Interface mutations in an antibody Fv modelled against 4-oxalocrotonate tautomerase

The starting design was an antibody Fv whose heavy chain (HC) lay against helices of bacterial 4-oxalocrotonate tautomerase, while its light chain (LC) mainly covered the neighbouring loops. All structures and effects on binding described here came from structure prediction, and are presumably reasonable estimates rather than measurements.

Target sequence: MPLLRIDMIEGRSDEDLQRLLDTVQSCVVEAFGVPETDRYQIVHEHKPGRMVFLDTGLGFTRSDQMISIQFFTSPRTHVEKMKVYKLLAENLEHTCGLDPNDLLISVFTNREEDWSFAQGEAQYVTGRLP

Starting design: VH: QVQLTESGPGLVAPSQSLSITCTVSGFSLTDYSVHWVRQPPGKGLEWLVVIWDFGNTNYNSALKSRLSISKDNSKSQVFLKMNSLQTDDTAMYYCARGYTMDYWGQGTTLTVSS VL: DIELTQSPATLSVTPGDSVSLSCRASQSVSNKLHWYQQKSHESPRLLIKYISTLLSGIPSRFSGSGSGTDFTLSINSVETEDFGMYFCQQSYNYPWTFGGGTKLEIK

Folding the sequences together gives this model.
Amino acid sequence: MPLLRIDMIEGRSDEDLQRLLDTVQSCVVEAFGVPETDRYQIVHEHKPGRMVFLDTGLGFTRSDQMISIQFFTSPRTHVEKMKVYKLLAENLEHTCGLDPNDLLISVFTNREEDWSFAQGEAQYVTGRLP
Amino acid sequence: QVQLTESGPGLVAPSQSLSITCTVSGFSLTDYSVHWVRQPPGKGLEWLVVIWDFGNTNYNSALKSRLSISKDNSKSQVFLKMNSLQTDDTAMYYCARGYTMDYWGQGTTLTVSS
Amino acid sequence: DIELTQSPATLSVTPGDSVSLSCRASQSVSNKLHWYQQKSHESPRLLIKYISTLLSGIPSRFSGSGSGTDFTLSINSVETEDFGMYFCQQSYNYPWTFGGGTKLEIK
Repeated sequence: MPLLRIDMIEGRSDEDLQRLLDTVQSCVVEAFGVPETDRYQIVHEHKPGRMVFLDTGLGFTRSDQMISIQFFTSPRTHVEKMKVYKLLAENLEHTCGLDPNDLLISVFTNREEDWSFAQGEAQYVTGRLP
Repeated sequence: QVQLTESGPGLVAPSQSLSITCTVSGFSLTDYSVHWVRQPPGKGLEWLVVIWDFGNTNYNSALKSRLSISKDNSKSQVFLKMNSLQTDDTAMYYCARGYTMDYWGQGTTLTVSS
Repeated sequence: DIELTQSPATLSVTPGDSVSLSCRASQSVSNKLHWYQQKSHESPRLLIKYISTLLSGIPSRFSGSGSGTDFTLSINSVETEDFGMYFCQQSYNYPWTFGGGTKLEIK
């Protein structure tokens, strides 16, 4: 199960946001092989100046269109992670005009016991989810 | 290799309709948007419309009442229709791939003349 | 509509000269500013995307700079193959718009 936190500077229209979120979901489904119904996306819009991304000395130039995608997910293989990075960079550019230099991705791996979907229950632990 | 090829009627009388087809190869219409852009003889470029990979569209509002775009993903074809043609619709019509329009067709000339 | 004003309209130079072409937007377009070259009887060719990112196969003598509303295409040591029209284009707001172009011609 991937939960995504998506941080960006404010200013995108609802139509542009919807296309962006759909593109992200399509990339996750293809790379991780999850059902389309495994969709948990939280968008955080920030005022100008509230996202400070430098380049870690790598020489990237970023703009106010920058997006950070943080994955909170059950374990993913090296191959799946490389694939999702590539698909996100390519398809967000193709469909949303996101400069690949403006995309930051990080992945946080958790375990079955780290999920409670509702009712204070850990559904992977209780066996209501496989 | 990526290719786009426009085909159209060439010469059309005023008040009639334009129907032109963009046939693509080397990429899928389920992965890339396609734009239509026109250029009157000796003049600049005018963006007309886009059809996105998911099938949604955005039109140049100045022309929206006369334009229609559609596609057939299985045939790798994008269709542009323009109604109520006038002589100032005479131009080269291009299709172009993707958000950044990184590949263009060779264009097809439309002449609107009696 | 976002208007893109290119200047000069025509730039006459000798091969080997270095030049700068200007594009000014009527409002901020963020980094959604792209440059195209069009030679006589040819389709437009994307040179630079997102202000400064050179497409694969484009000579390194081309560069782009600017931010917000003021953008520049620079060509270091113009070659004879560089003569033609240059257009800027914004993809920030619909309708997407092109500048009027700068003609680069031999002096």

Residues were numbered sequentially along each chain, not by an antibody convention. Binder positions are marked HC or LC, and unmarked ones belong to the target.

On one target helix, HC N58 hydrogen-bonded to E15, HC W52 rested against R19, and HC F54 covered D22 and T23. At the end of another, HC W52 and HC D53 met T95, and HC Y32 hydrogen-bonded to H94. HC Y99 lay over C96 and G97 and shared a backbone-to-backbone hydrogen bond with H94. Nearby, LC K49 formed a salt bridge with E93, and LC Y50 spanned E93, G97 and D99. LC S30, LC N31 and LC K32 made polar contacts with S63 to Q65, D102 and the backbone of C96 and G97. Each mutant was compared with the parent sequence, meaning the best design at that point.

(1) The first mutant combined HC D53K in CDR-H2 with HC G98R in CDR-H3. The aspartate had rested against target T95, and the glycine had only grazed H94. In this variant, predicted recognition of the target was far better, and both mutations were carried forward. The lysine lightly touched S26, N91 and T95, while the arginine lay against H94. LC Y94 gained a hydrogen bond to D16, and HC Y32 lost its bond to H94. Added positive charge may have suited this acidic site, and arginine may have filled empty space, but this mutant could not separate the two mutations.

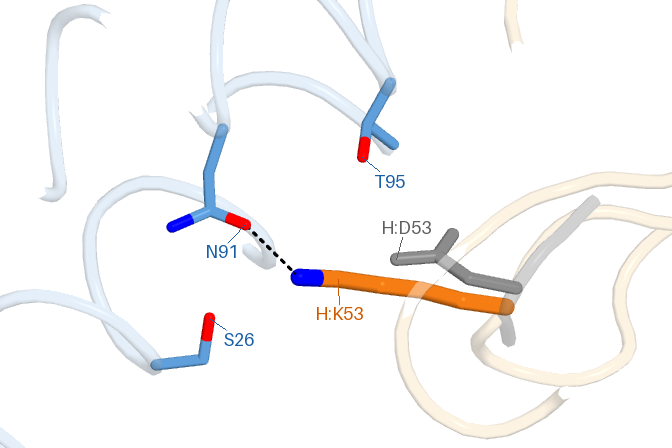
HC D53K is shown with the old side chain in gray, the new one in orange, and target S26, N91 and T95 in blue. These views use one predicted model apiece and draw its polar contacts as dashes; only those that persist from model to model count as bonds in the text.

(2) HC S33N replaced a CDR-H1 serine in marginal contact with target H94. Predicted binding went up against the parent sequence, and the mutation was retained. The asparagine brushed both H94 and T95. Its longer polar side chain may have fitted the end of the helix better, although such light contacts did not clearly explain the gain.

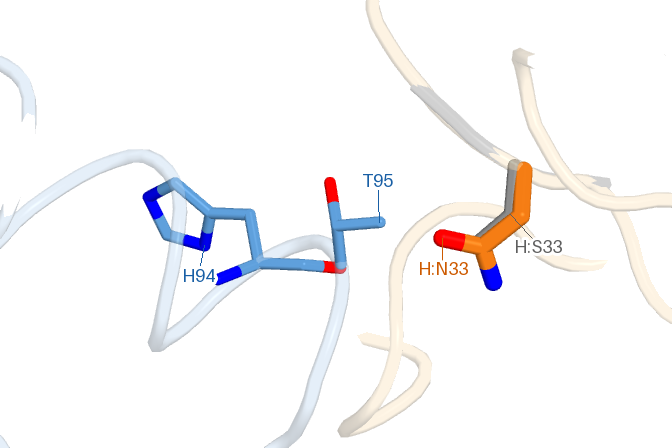
HC S33N is shown beside target H94 and T95.

(3) LC N31G was paired with LC Y94S. The CDR-L1 asparagine had hydrogen-bonded to target S63 and D102, and the CDR-L3 tyrosine to D16. The pair amounted to a large downgrade in predicted binding and was discarded. The mutant could not be placed reliably on the target. Shortening both side chains probably removed their hydrogen bonds, and glycine may have loosened its loop, but neither mutation could be blamed individually.

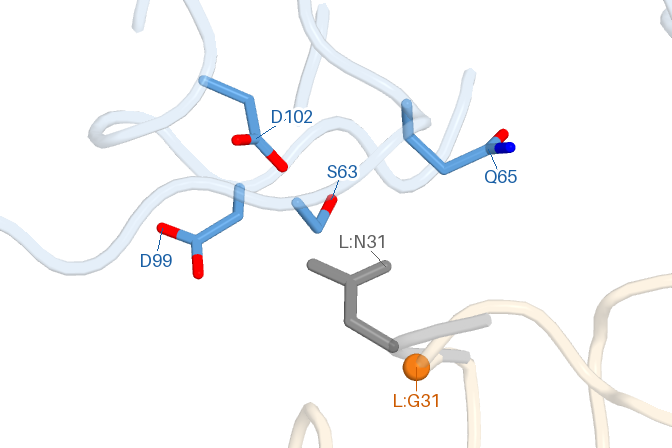
LC N31G is shown with target S63, Q65, D99 and D102.

(4) LC S30K and LC N31D changed adjacent CDR-L1 residues. The serine had hydrogen-bonded to target D64 and Q65, and the asparagine to S63 and D102. The outcome was a large predicted loss of binding, so the parent sequence stood. No dependable bound arrangement emerged. Aspartate lacks the hydrogen-bond donor of asparagine and might have been repelled by D99 and D102, though the lysine could also have contributed.

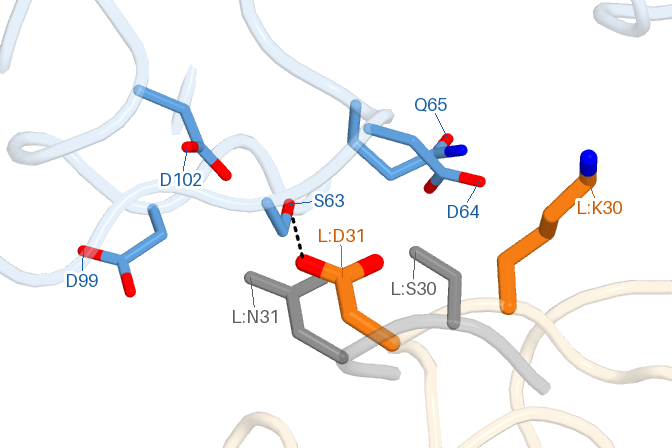
LC N31D and LC S30K are shown with target S63, D64, Q65, D99 and D102.

(5) LC Y50F removed the hydroxyl from a CDR-L2 tyrosine that lay against target E93, G97 and D99 and hydrogen-bonded to the G97 backbone. The mutation appeared to improve modelled binding and entered the parent sequence. Phenylalanine gave up the hydrogen bond, kept the packing and additionally reached L98. The ring was therefore probably the useful part, and it may have settled more closely onto the loop without a hydroxyl to accommodate.

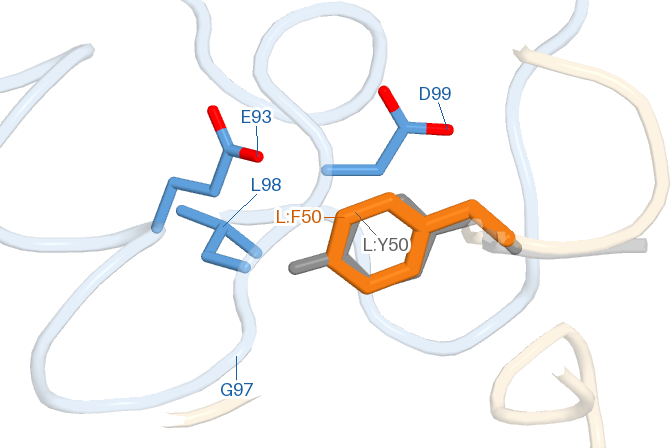
LC Y50F is shown with target E93, G97, L98 and D99.

(6) LC K32E reversed the charge of a CDR-L1 lysine that leaned on target Q65 and hydrogen-bonded to the G97 backbone. Relative to the parent sequence, it made the predicted interaction far weaker and was rejected. The model gave no trustworthy placement for this mutant. Glutamate cannot donate a hydrogen bond to a backbone carbonyl, and its charge was presumably unwelcome on an already acidic surface.

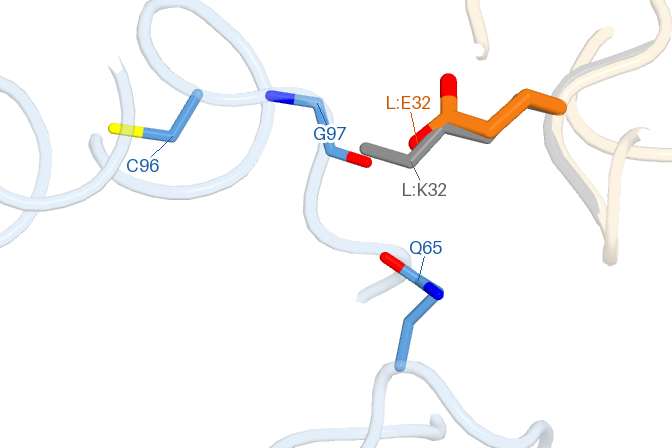
LC K32E, laid onto the parent's pose, is shown with target Q65, C96 and G97.

(7) HC T57I altered a CDR-H2 threonine that scarcely reached target E15. In this variant, predicted recognition was essentially unchanged, and the parent sequence was kept. Isoleucine made the same marginal contact, suggesting that the position was too peripheral for an exchange of polar and nonpolar side chains to matter.

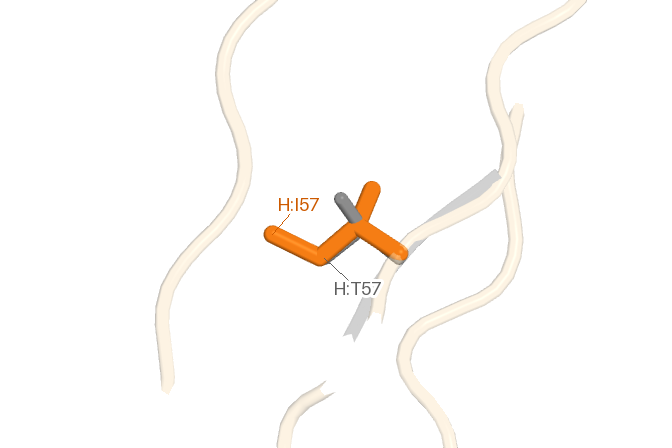
HC T57I is shown with no target residue near enough to be drawn.

(8) HC K53D restored the original aspartate in place of a lysine that by now rested against target T95. Computed binding went down against the parent sequence, so lysine stayed. The aspartate only grazed T95. This single reversion showed that lysine was preferred in its own right, plausibly because its long side chain reached the target more readily and its charge suited the site.

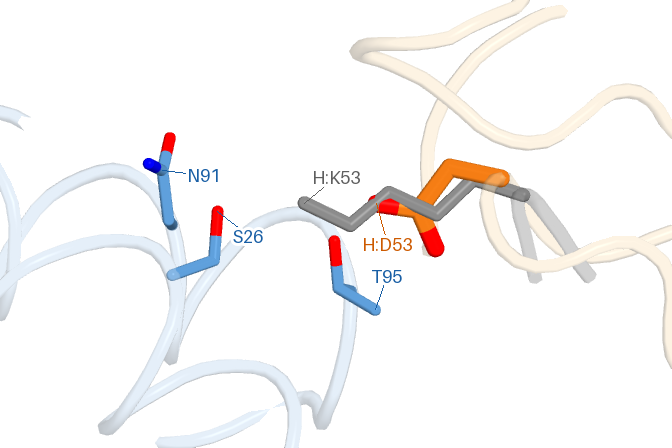
HC K53D is shown with target S26, N91 and T95.

(9) HC Y32W enlarged a CDR-H1 aromatic residue that lay against target H94. It proved roughly neutral for predicted binding and was not adopted. Tryptophan kept the H94 contact and extended to E90 and N91, while HC K53 gained a hydrogen bond to N91. The broader footprint brought no evident benefit, perhaps because covering H94 was all this position needed to do.

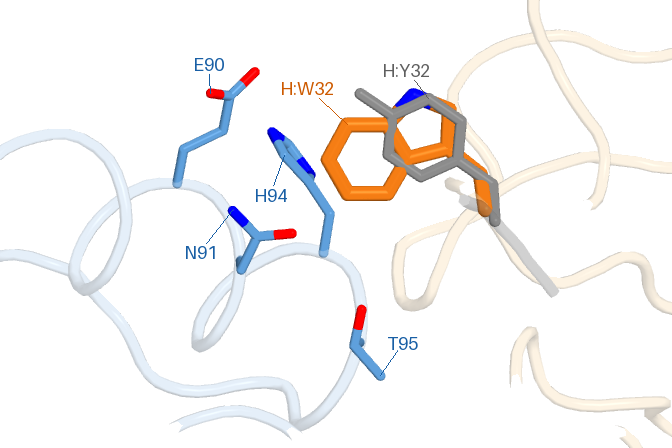
HC Y32W is shown with target E90, N91, H94 and T95.

(10) LC N31V replaced the asparagine that touched target S63 and hydrogen-bonded to D102. The outcome was a predicted loss of binding, and asparagine was retained. Valine still met S63 but could not bond to D102. In addition, LC S30 lost its packing against Q65, and LC K32 its bond to the G97 backbone. The asparagine thus seemed both to engage the target and to position its neighbours.

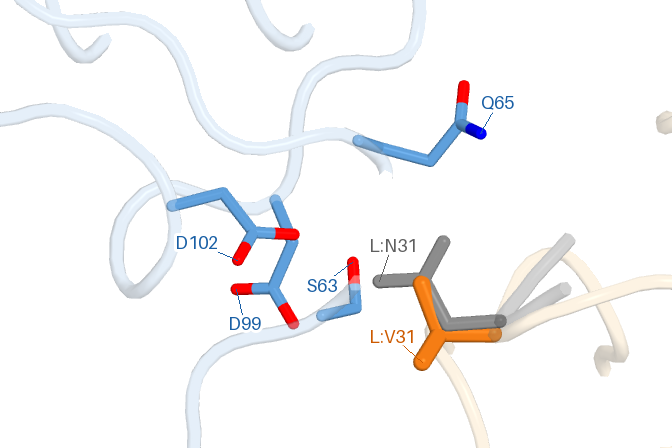
LC N31V is shown with target S63, Q65, D99 and D102.

(11) HC K53N was combined with HC R98G. The lysine had contacted target T95, while the arginine had both lain against H94 and hydrogen-bonded to it. Together the mutations appeared to impair modelled binding, and neither was kept. Asparagine only skimmed T95, and glycine hardly reached H94. Reduced reach and positive charge were likely causes, although the share due to the arginine remained unresolved.

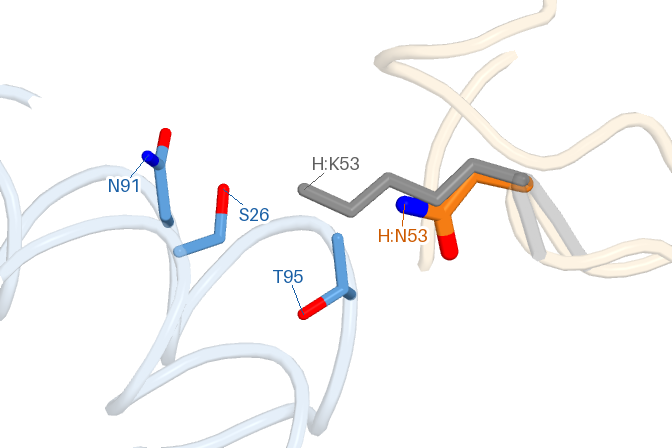
HC K53N is shown with target S26, N91 and T95.

(12) HC Y32F removed the hydroxyl from the tyrosine resting on target H94. Relative to the parent sequence, the predicted interaction was neither appreciably stronger nor weaker, and tyrosine remained. Phenylalanine preserved the H94 contact. Taken with the tryptophan mutant, this suggested that any of these aromatic rings would serve.

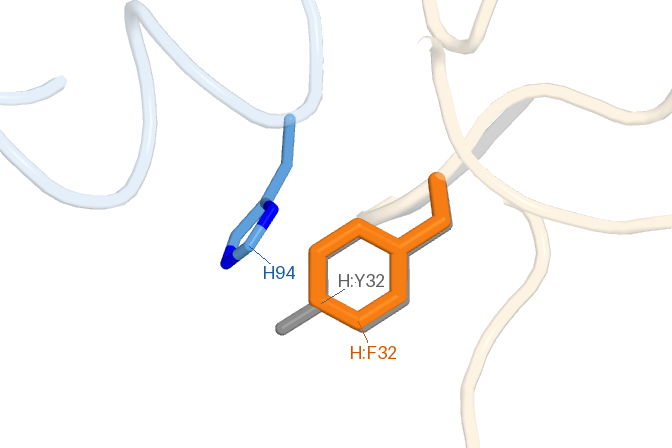
HC Y32F is shown beside target H94.

(13) HC Y99S and LC F50D were introduced together. The CDR-H3 tyrosine had covered target H94, C96 and G97, with a backbone hydrogen bond to H94, and the phenylalanine had covered E93 and G97 to D99. This was a severe downgrade in expected binding, and the parent sequence stood. The complex could not be modelled with confidence. Losing both rings probably stripped the packing around G97, and the aspartate may also have been repelled by E93 and D99.

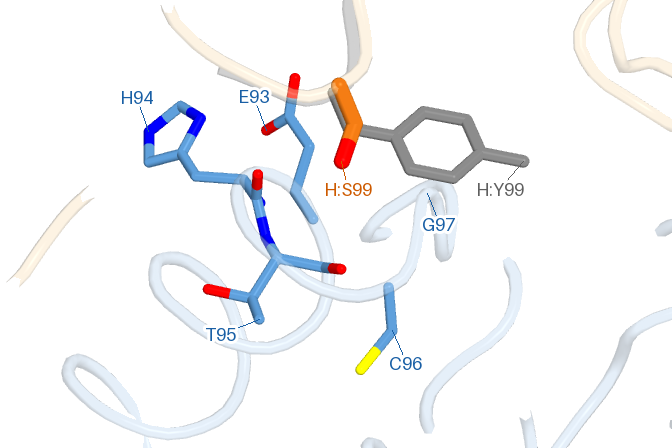
HC Y99S, laid onto the parent's pose, is shown with target E93, H94, T95, C96 and G97.

(14) LC S30K, now alone, replaced the serine that hydrogen-bonded to target D64 and touched Q65. Predicted binding fell against the parent sequence, and the mutation was dropped. Lysine formed a salt bridge with D64 but no longer lay against Q65. A flexible ion pair may have been a poor exchange for the close fit of serine. The larger loss in mutant 4 hinted that LC N31D had added to the damage, although the parent sequences differed.

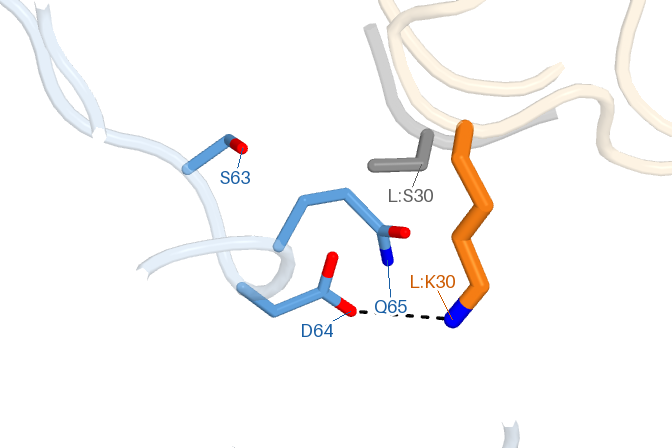
LC S30K is shown with target S63, D64 and Q65.

(15) LC F50G removed the ring that spanned target E93, G97, L98 and D99. It represented a large downgrade in computed binding, so phenylalanine was kept. No reliable placement was obtained. Because glycine introduced no charge, the result pointed to the ring itself as a support of the interface, though added backbone flexibility may also have mattered.

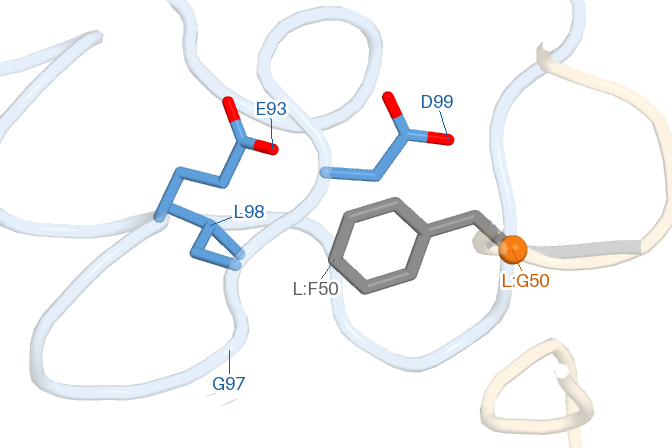
LC F50G, laid onto the parent's pose, is shown with target E93, G97, L98 and D99.

(16) HC Y99L put an aliphatic residue in place of the tyrosine that covered target H94, C96 and G97 and bonded to the H94 backbone. The outcome was a large predicted loss of binding, and tyrosine stayed. Leucine still met C96 and G97 but lost both the packing and the backbone bond with H94, while LC N31 gained a hydrogen bond to D99. Hydrophobicity alone seemed insufficient, and the aromatic side chain may have held the CDR-H3 backbone in its bonding position.

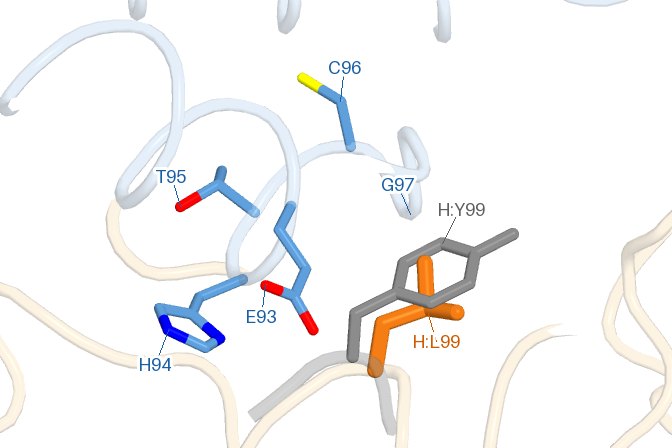
HC Y99L is shown with target E93, H94, T95, C96 and G97.

(17) HC W52T shortened the CDR-H2 residue lying against target R19. The mutation appeared to impair predicted binding and was not retained. Threonine still contacted R19, HC N58 gained a hydrogen bond to R19, and HC N33 now lay against T95 and bonded to its backbone. These polar contacts presumably failed to replace the broad indole face, which is well suited to lying against arginine.

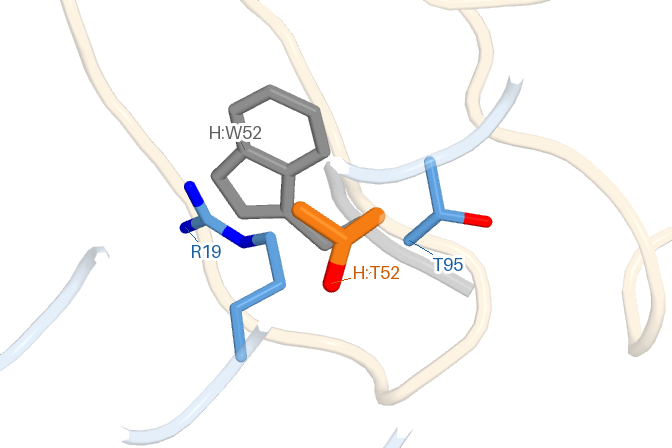
HC W52T is shown with target R19 and T95.

The best design overall was mutant 5, which carried HC S33N, HC D53K, HC G98R and LC Y50F. It was predicted to bind far better than the starting design, and its interface was modelled with confidence.

Final design: VH: QVQLTESGPGLVAPSQSLSITCTVSGFSLTDYNVHWVRQPPGKGLEWLVVIWKFGNTNYNSALKSRLSISKDNSKSQVFLKMNSLQTDDTAMYYCARRYTMDYWGQGTTLTVSS VL: DIELTQSPATLSVTPGDSVSLSCRASQSVSNKLHWYQQKSHESPRLLIKFISTLLSGIPSRFSGSGSGTDFTLSINSVETEDFGMYFCQQSYNYPWTFGGGTKLEIK

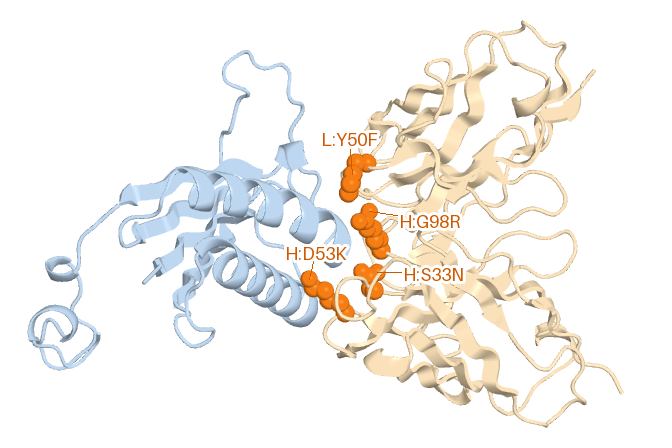
The final complex is shown with the target in pale blue, the binder in pale orange, and side chains that differ from the start as orange spheres.

Taken together, the predictions favored a binder that covered target E93 to D99 with aromatic rings, namely tyrosine at HC 99 and phenylalanine at LC 50. Around them, they favored lysine at HC 53 beside T95 and at LC 32 beside the G97 backbone. HC R98 on H94 and LC K49 on E93 fitted this positively charged pattern, although neither was tested alone. Small polar residues suited the loop around S63, with serine preferred at LC 30 and asparagine at LC 31. Asparagine was also preferred at HC 33, and tryptophan at HC 52 against R19. HC 32 accepted each aromatic residue tried, and HC 57 tolerated isoleucine. The predictions argued against removing the central rings, placing acidic residues at HC 53 or LC 32, and trading the short hydrogen-bonding side chains of CDR-L1 for long or nonpolar ones.